The site on CasB, a subunit of the CRISPR Cascade complex from Nitrosomonas sp. Nm166, posed a problem of mixed chemistry. Its helices placed aromatic and aliphatic side chains among acidic and basic ones, so a nanobody had to cover nonpolar surface while satisfying nearby charges.

Target sequence: MLRLLYCLPLIRHQDNGDSLGKALAKADINEKRLFMVIRSQEPNDLIQLRRLLKQAEPQLDWLSTAKTLYYWNDLAKRQLLEDFFFYQNIKMTA

Starting nanobody: QVQLVESGGGLVQAGGSLRLSCAASGFVFDWSQGHWYRQAPGKEREWVAAIRTSPYEEHYADSVKGRFTISRDNAKNTVYLQMNSLKPEDTAVYYCNVIELLLLVEFRSYWGQGTQVTVSA

Co-folded model of the target and the binder:
Amino acid sequence: MLRLLYCLPLIRHQDNGDSLGKALAKADINEKRLFMVIRSQEPNDLIQLRRLLKQAEPQLDWLSTAKTLYYWNDLAKRQLLEDFFFYQNIKMTA
Amino acid sequence: QVQLVESGGGLVQAGGSLRLSCAASGFVFDWSQGHWYRQAPGKEREWVAAIRTSPYEEHYADSVKGRFTISRDNAKNTVYLQMNSLKPEDTAVYYCNVIELLLLVEFRSYWGQGTQVTVSA
Repeated sequence: MLRLLYCLPLIRHQDNGDSLGKALAKADINEKRLFMVIRSQEPNDLIQLRRLLKQAEPQLDWLSTAKTLYYWNDLAKRQLLEDFFFYQNIKMTA
Repeated sequence: QVQLVESGGGLVQAGGSLRLSCAASGFVFDWSQGHWYRQAPGKEREWVAAIRTSPYEEHYADSVKGRFTISRDNAKNTVYLQMNSLKPEDTAVYYCNVIELLLLVEFRSYWGQGTQVTVSA
């Protein structure tokens, strides 16, 4: 809940927008920084996530991102990392 | 330790078909992504196709769309690349790459030794 209020205002909505993990990969966010967020606990994970969002300025599907930030459980984190590494590894351009 | 073994390569005439397989030897592991790359003589390795398990998605390089199909056997730890309408330009060593996401800590990348595909005119 605090994560939604703290991070969602930094997100630009786009119809058919990318997932958070895909968008971070497209913005060339370093995977070590993403792991640092995933492994951190409150409040450091919120602070670092907000910094990544400011850097990436992502264009996202707002609803799917809100779900990820709301639950922020191991499953949501795994899906975030899975998306990130998939799109980092393939030849995709905006 | 997991090792990948590619198979199914060979010599085929243009217009022909081949099916490449990539299997893990040793322990079954929970991988999330499979990729195929290829490298022609004197060229850099290029990405060809990818498959992921959650969500299920297939992706292809433009040069192979409509001709190649990537798949996996859900019961086996195996990735396939069906190659149809082969052209001499497809001649290369084909490499399998599999990605495992280990416990939110790191990902591990596994590669095979490659299998030669030669397409004669």

All structures and binding outcomes were computed predictions, unsupported by measured affinities. Numbering ran sequentially along each chain, not by an antibody scheme. Each round was compared with the reference, the best design up to that point; replaced residues always belonged to the binder.

## Round 1: A50E, E57Y, L104T

In CDR2, Ala50 lay against target Phe86 and Glu57 hydrogen-bonded to target Tyr87; in CDR3, Leu104 touched target Ile38, Asp74, Lys77 and Arg78. Replacing all three greatly reduced predicted binding. No reliable pose emerged. Charge beside Phe86 may have been costly, but the effects were inseparable.

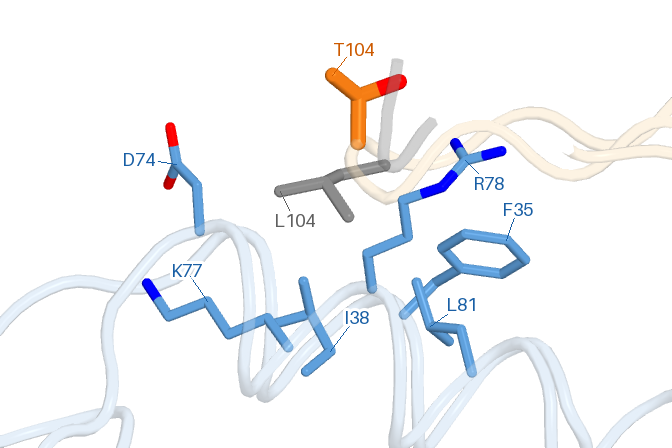
L104T overlaid on the earlier pose near target Ile38, Lys77 and Arg78, with the old side chain gray, the new orange and target residues blue. Here and below, any dashes link polar atoms that lie close in one sampled model; some don't hold up in repeat predictions, and the text doesn't count them.

## Round 2: D30Y

Asp30 in CDR1 only grazed target Arg78. Predicted binding was essentially unchanged with tyrosine, which was equally peripheral. The reference was kept.

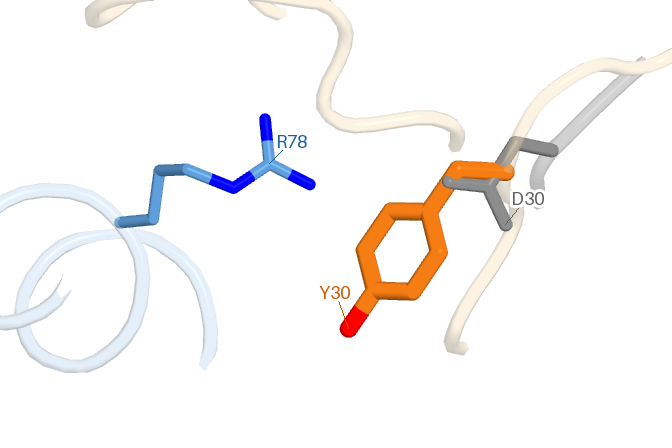
D30Y beside target Arg78.

## Round 3: R52N

Arg52 in CDR2 formed a salt bridge with target Asp83 and rested on Phe86. The asparagine variant was inferior by the score and could not be placed confidently. Asparagine was probably too short to serve both partners.

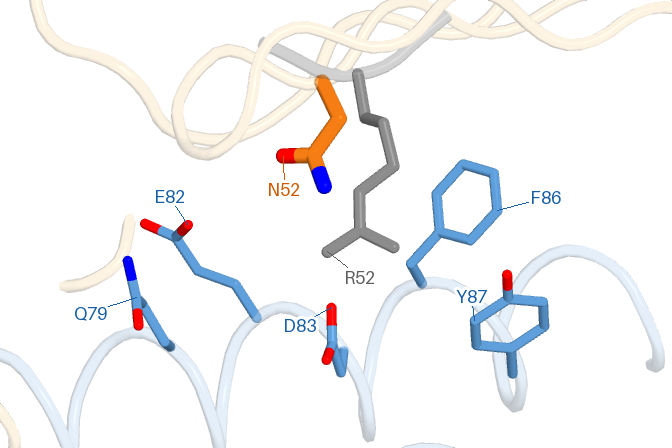
R52N near target Asp83 and Phe86.

## Round 4: R52Y, L101I, L103E

Arg52 was replaced again, alongside CDR3 residues Leu101, which contacted target Arg78 and Leu81, and Leu103, which had no stable partner. Predicted binding was greatly improved, and this design became the reference.

In a shifted pose, Tyr52 lay against target Glu82 and Phe86 and hydrogen-bonded to Asp83. Ile101 met target Phe35 and Phe85, while Glu103 remained unengaged. Binder Trp31 gained packing on target Arg78 and Leu81. Tyrosine's ring and hydroxyl plausibly suited the adjoining aromatic and acidic residues, although no single replacement could be credited.

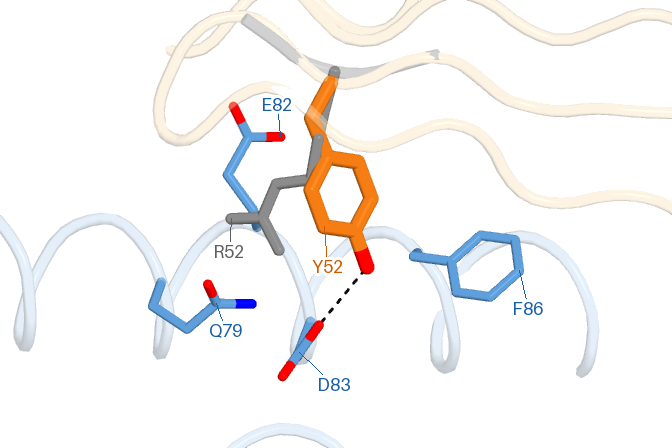
R52Y near target Glu82, Asp83 and Phe86, with the old binder overlaid on the new pose.

## Round 5: Q33W

Gln33 in CDR1 hydrogen-bonded to the side chain of target Glu82 and the backbones of Glu82 and Phe86, and also packed against Phe86. Tryptophan was expected to reduce affinity sharply. No dependable pose was found; the bulky ring probably could not reproduce the amide's bonding.

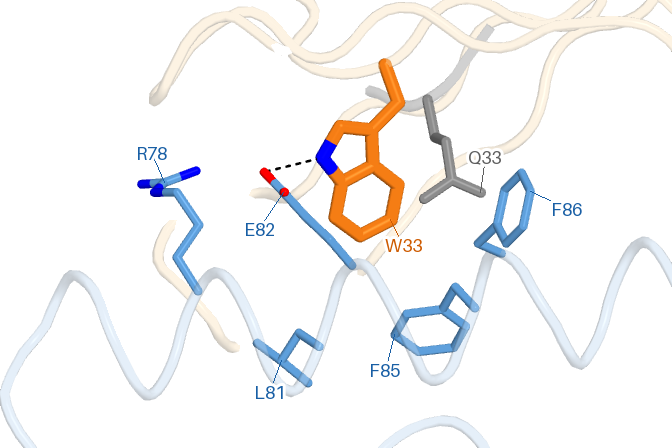
Q33W near target Glu82 and Phe86.

## Round 6: Q33E

The same glutamine, bonded to target Glu82 and Phe86, was replaced by similarly sized glutamate. This variant was far inferior by the score and lacked a credible pose. Glutamate could not donate hydrogen bonds and would face a like charge, suggesting that size alone was insufficient.

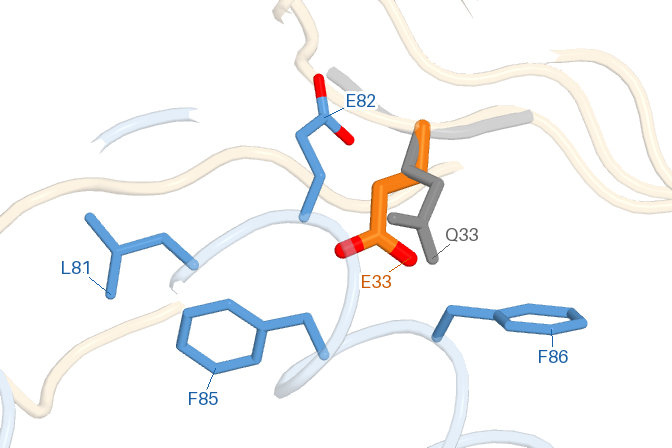
Q33E overlaid on the earlier pose near target Glu82 and Phe86.

## Round 7: S54L, P55S, I101L

In CDR2, the Ser54 backbone bonded to target Glu82, and Pro55 covered target Leu75, Arg78 and Gln79; Ile101 touched target Phe35 and Phe85. Predicted binding was reduced. Leu54 kept the backbone bond and Leu101 kept both aromatic partners, but Ser55 made no lasting contact. Lost proline packing was one possible cause.

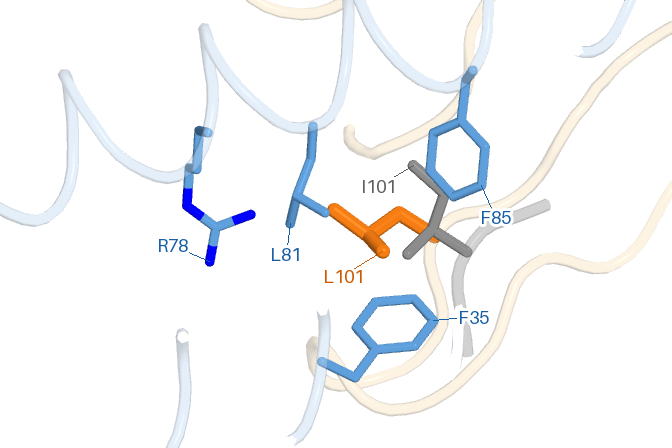
I101L among target Phe35, Leu81 and Phe85.

## Round 8: W31G, Y52R, P55I

Trp31 in CDR1 packed against target Arg78 and Leu81 and bonded to Glu82. Tyr52 engaged target Glu82, Asp83 and Phe86, and Pro55 the preceding stretch of helix. Together, the replacements were expected to reduce affinity severely. The pose became uncertain, perhaps because several packing rings disappeared at once.

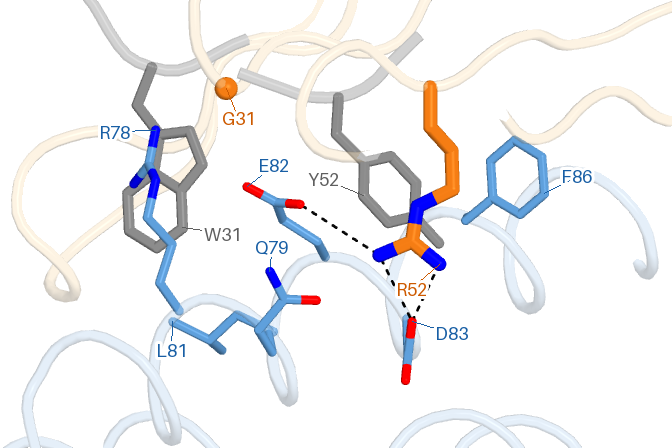
Y52R and W31G near target Arg78, Glu82, Asp83 and Phe86.

## Round 9: F107Y

Phe107 in CDR3 rested on target Glu31 and Phe85. The tyrosine variant was comparable by the score and was not adopted. It preserved that packing and added a hydrogen bond to target Gln88, which may merely have replaced bonds to water.

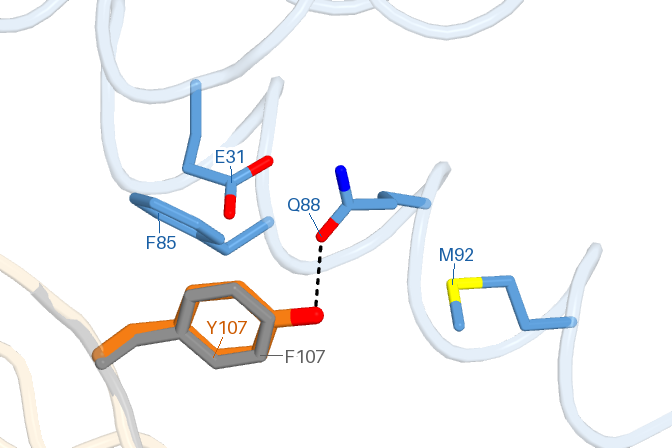
F107Y near target Glu31, Phe85 and Gln88.

## Round 10: H35N, I99H, V105R

His35 in CDR1 contacted target Phe86 and bonded to Asn89. In CDR3, Ile99 touched target Asn89, and Val105 brushed target Phe35 and Arg39. The combination reduced predicted binding. His99 added packing on target Phe85, but Asn35 scarcely reached Phe86, Arg105 approached the like-charged Arg39, and binder Gln33 lost its bonds to the target backbone. Any of those last three changes could have contributed.

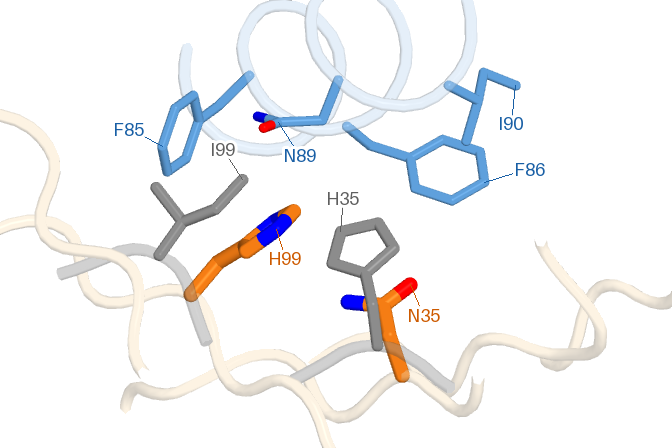
I99H and H35N near target Phe85, Phe86 and Asn89.

## Round 11: W31G

Trp31, which contacted target Arg78, Leu81 and Glu82, was now replaced alone. The variant was inferior by the score, though less so than in round 8. Glycine barely reached Arg78, and binder Pro55 and Glu57 also lost contacts. The indole thus appeared to provide both packing and a donor for Glu82.

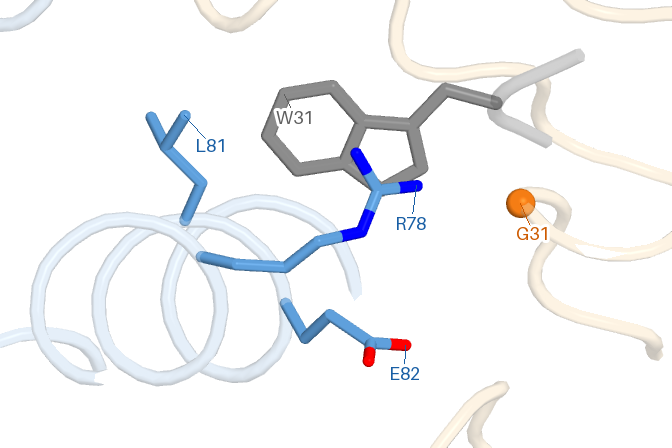
W31G near target Arg78, Leu81 and Glu82.

## Round 12: E57N

Glu57 hydrogen-bonded to target Gln79 but sat near the like-charged Asp83. Predicted binding fell with asparagine. The shorter side chain found no steady partner, suggesting that the bond to Gln79 outweighed the repulsion.

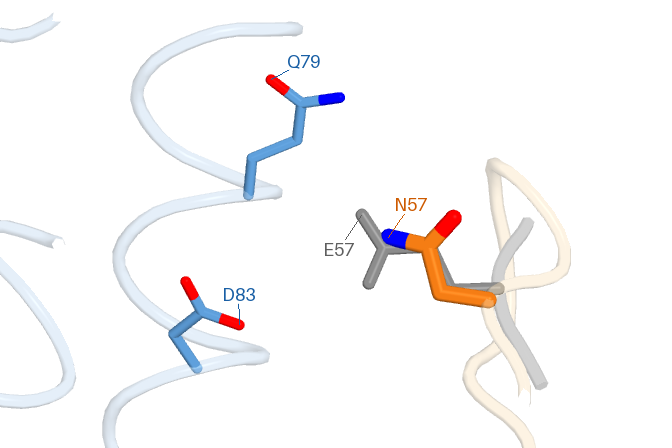
E57N near target Gln79 and Asp83.

## Round 13: A50G, S54T, E57R

Ala50, Ser54 and Glu57 contacted target Phe86, Glu82 and Gln79, respectively. Their joint replacement was expected to reduce affinity. Arg57 formed a salt bridge with target Asp83, but Gly50 and Thr54 retained only marginal contact, and binder Gln33 lost hydrogen bonds. The new charge pair apparently did not compensate.

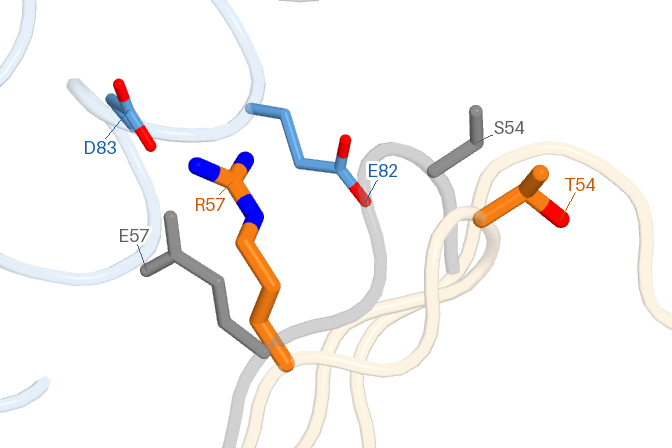
E57R and S54T near target Glu82 and Asp83, with the old binder overlaid on the new pose.

## Round 14: L104F, V105K, E106P

In CDR3, Leu104 packed against target Phe35, Ile38 and Arg39, while Val105 and Glu106 made glancing contacts. Predicted binding stayed about the same, and the reference stood. None of the new residues engaged the target steadily, but binder Glu103 reached target Phe35. This stretch of loop appeared adaptable.

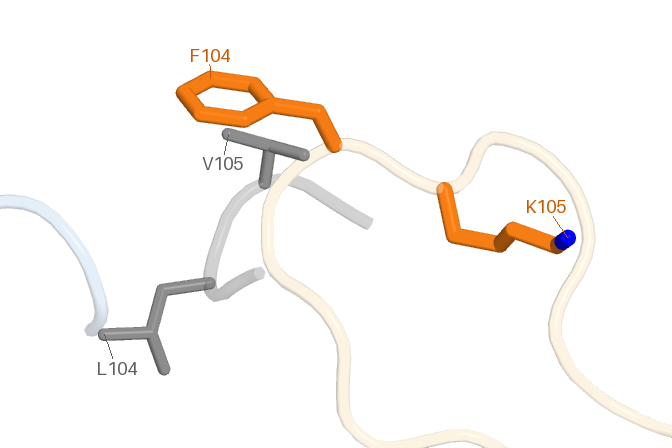
L104F and V105K, with the old binder overlaid on the new pose and no target residue close enough to draw.

## Round 15: S54L, P55V, I99F

Ser54 bonded to target Glu82, Pro55 covered target Leu75, Arg78 and Gln79, and Ile99 touched target Asn89. The triple variant was far inferior by the score. Without a trustworthy pose the cause remained unclear, although, as in round 7, both Ser54 and Pro55 had been removed.

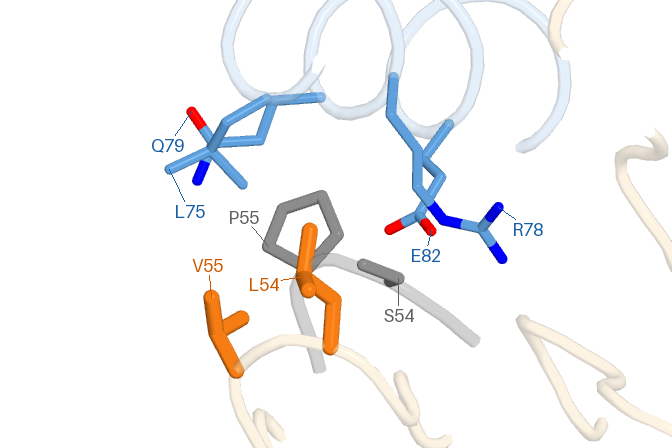
S54L and P55V near target Leu75, Arg78, Gln79 and Glu82.

## Round 16: L102G

Leu102 in CDR3 had no consistent target contact. Glycine was expected to enhance affinity, and the variant became the reference. Gly102 only skimmed target Phe35, but binder Glu103 now packed against Phe35 and formed a salt bridge with target Arg39, while binder Arg108 paired with target Glu31. Binder Ile101 and Leu104 gave up some packing. Glycine's backbone freedom probably let the loop align these charges.

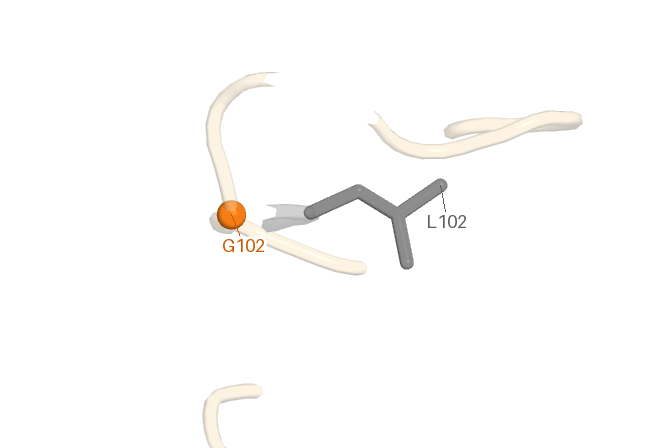
L102G, with no target residue close enough to draw.

## Round 17: R108V

Arg108 in CDR3 paired with target Glu31 and lay against Phe85. Valine reduced predicted binding. It had no stable contact, and the bridge from binder Glu103 to target Arg39 also vanished, suggesting that arginine helped position the loop.

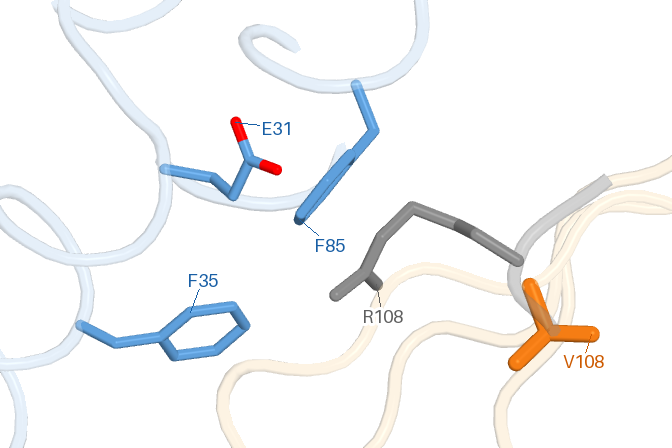
R108V near target Glu31, Phe35 and Phe85.

## Round 18: S54R

Ser54 hydrogen-bonded to target Arg78 and, through its backbone, to Arg78 and Glu82. The arginine variant was far inferior by the score. Arg54 formed a salt bridge with target Glu82, but the pose shifted and binder Trp31 lost its hold on Arg78, Leu81 and Glu82. The position seemed to need a small residue, consistent with the earlier leucine and threonine variants.

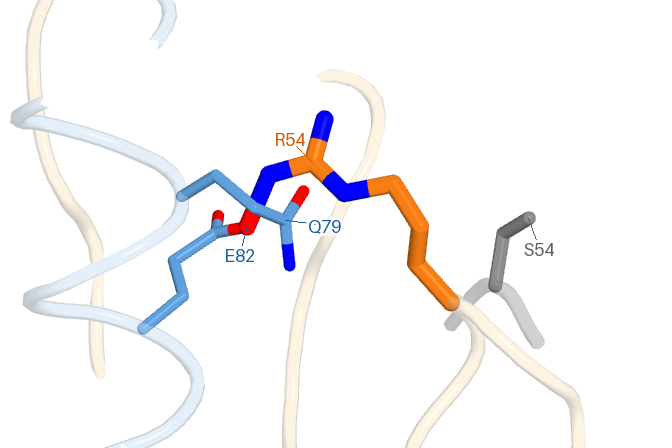
S54R near target Gln79 and Glu82, with the old binder overlaid on the new pose.

## What the predictions favored

The best design came from round 16 and carried R52Y, L101I, L102G and L103E. It was far superior to the start by the score, with moderate confidence in its predicted interface.

Final nanobody: QVQLVESGGGLVQAGGSLRLSCAASGFVFDWSQGHWYRQAPGKEREWVAAIYTSPYEEHYADSVKGRFTISRDNAKNTVYLQMNSLKPEDTAVYYCNVIEIGELVEFRSYWGQGTQVTVSA

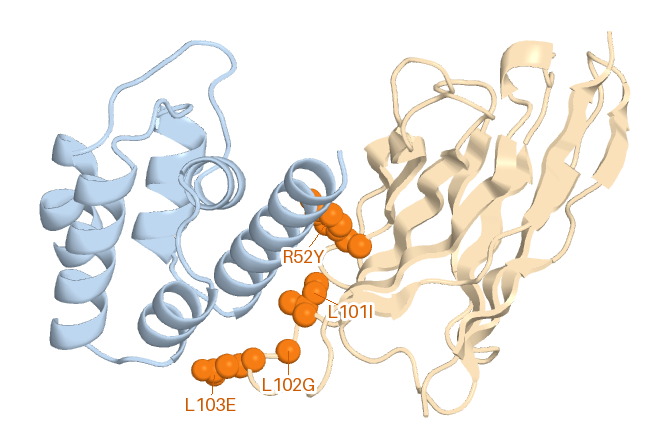
The final complex, with the target pale blue, the binder pale orange and side chains differing from the start as orange spheres.

The predictions favored a binder centered on target Glu82 and Phe86. Binder position 33 needed a neutral amide, and position 31 a large ring that could also donate a hydrogen bond. Tyr52 suited the boundary between target Phe86 and Asp83, with binder His35, Trp47, Ala50 and His59 also surrounding Phe86. Compact Ser54 and Pro55 fitted the helix around target Arg78, and Glu57 reached Gln79, although the proline was never tested alone. In CDR3, the models favored Ile101 against target Phe85, flexible Gly102, and complementary charges, with Glu103 facing target Arg39 and Arg108 facing target Glu31.

The changes to avoid were bulk or negative charge at binder position 33, larger residues at 54, and shortened side chains at 31, 52, 57 or 108. New salt bridges brought no predicted benefit in variants that lost established hydrogen bonds and packing.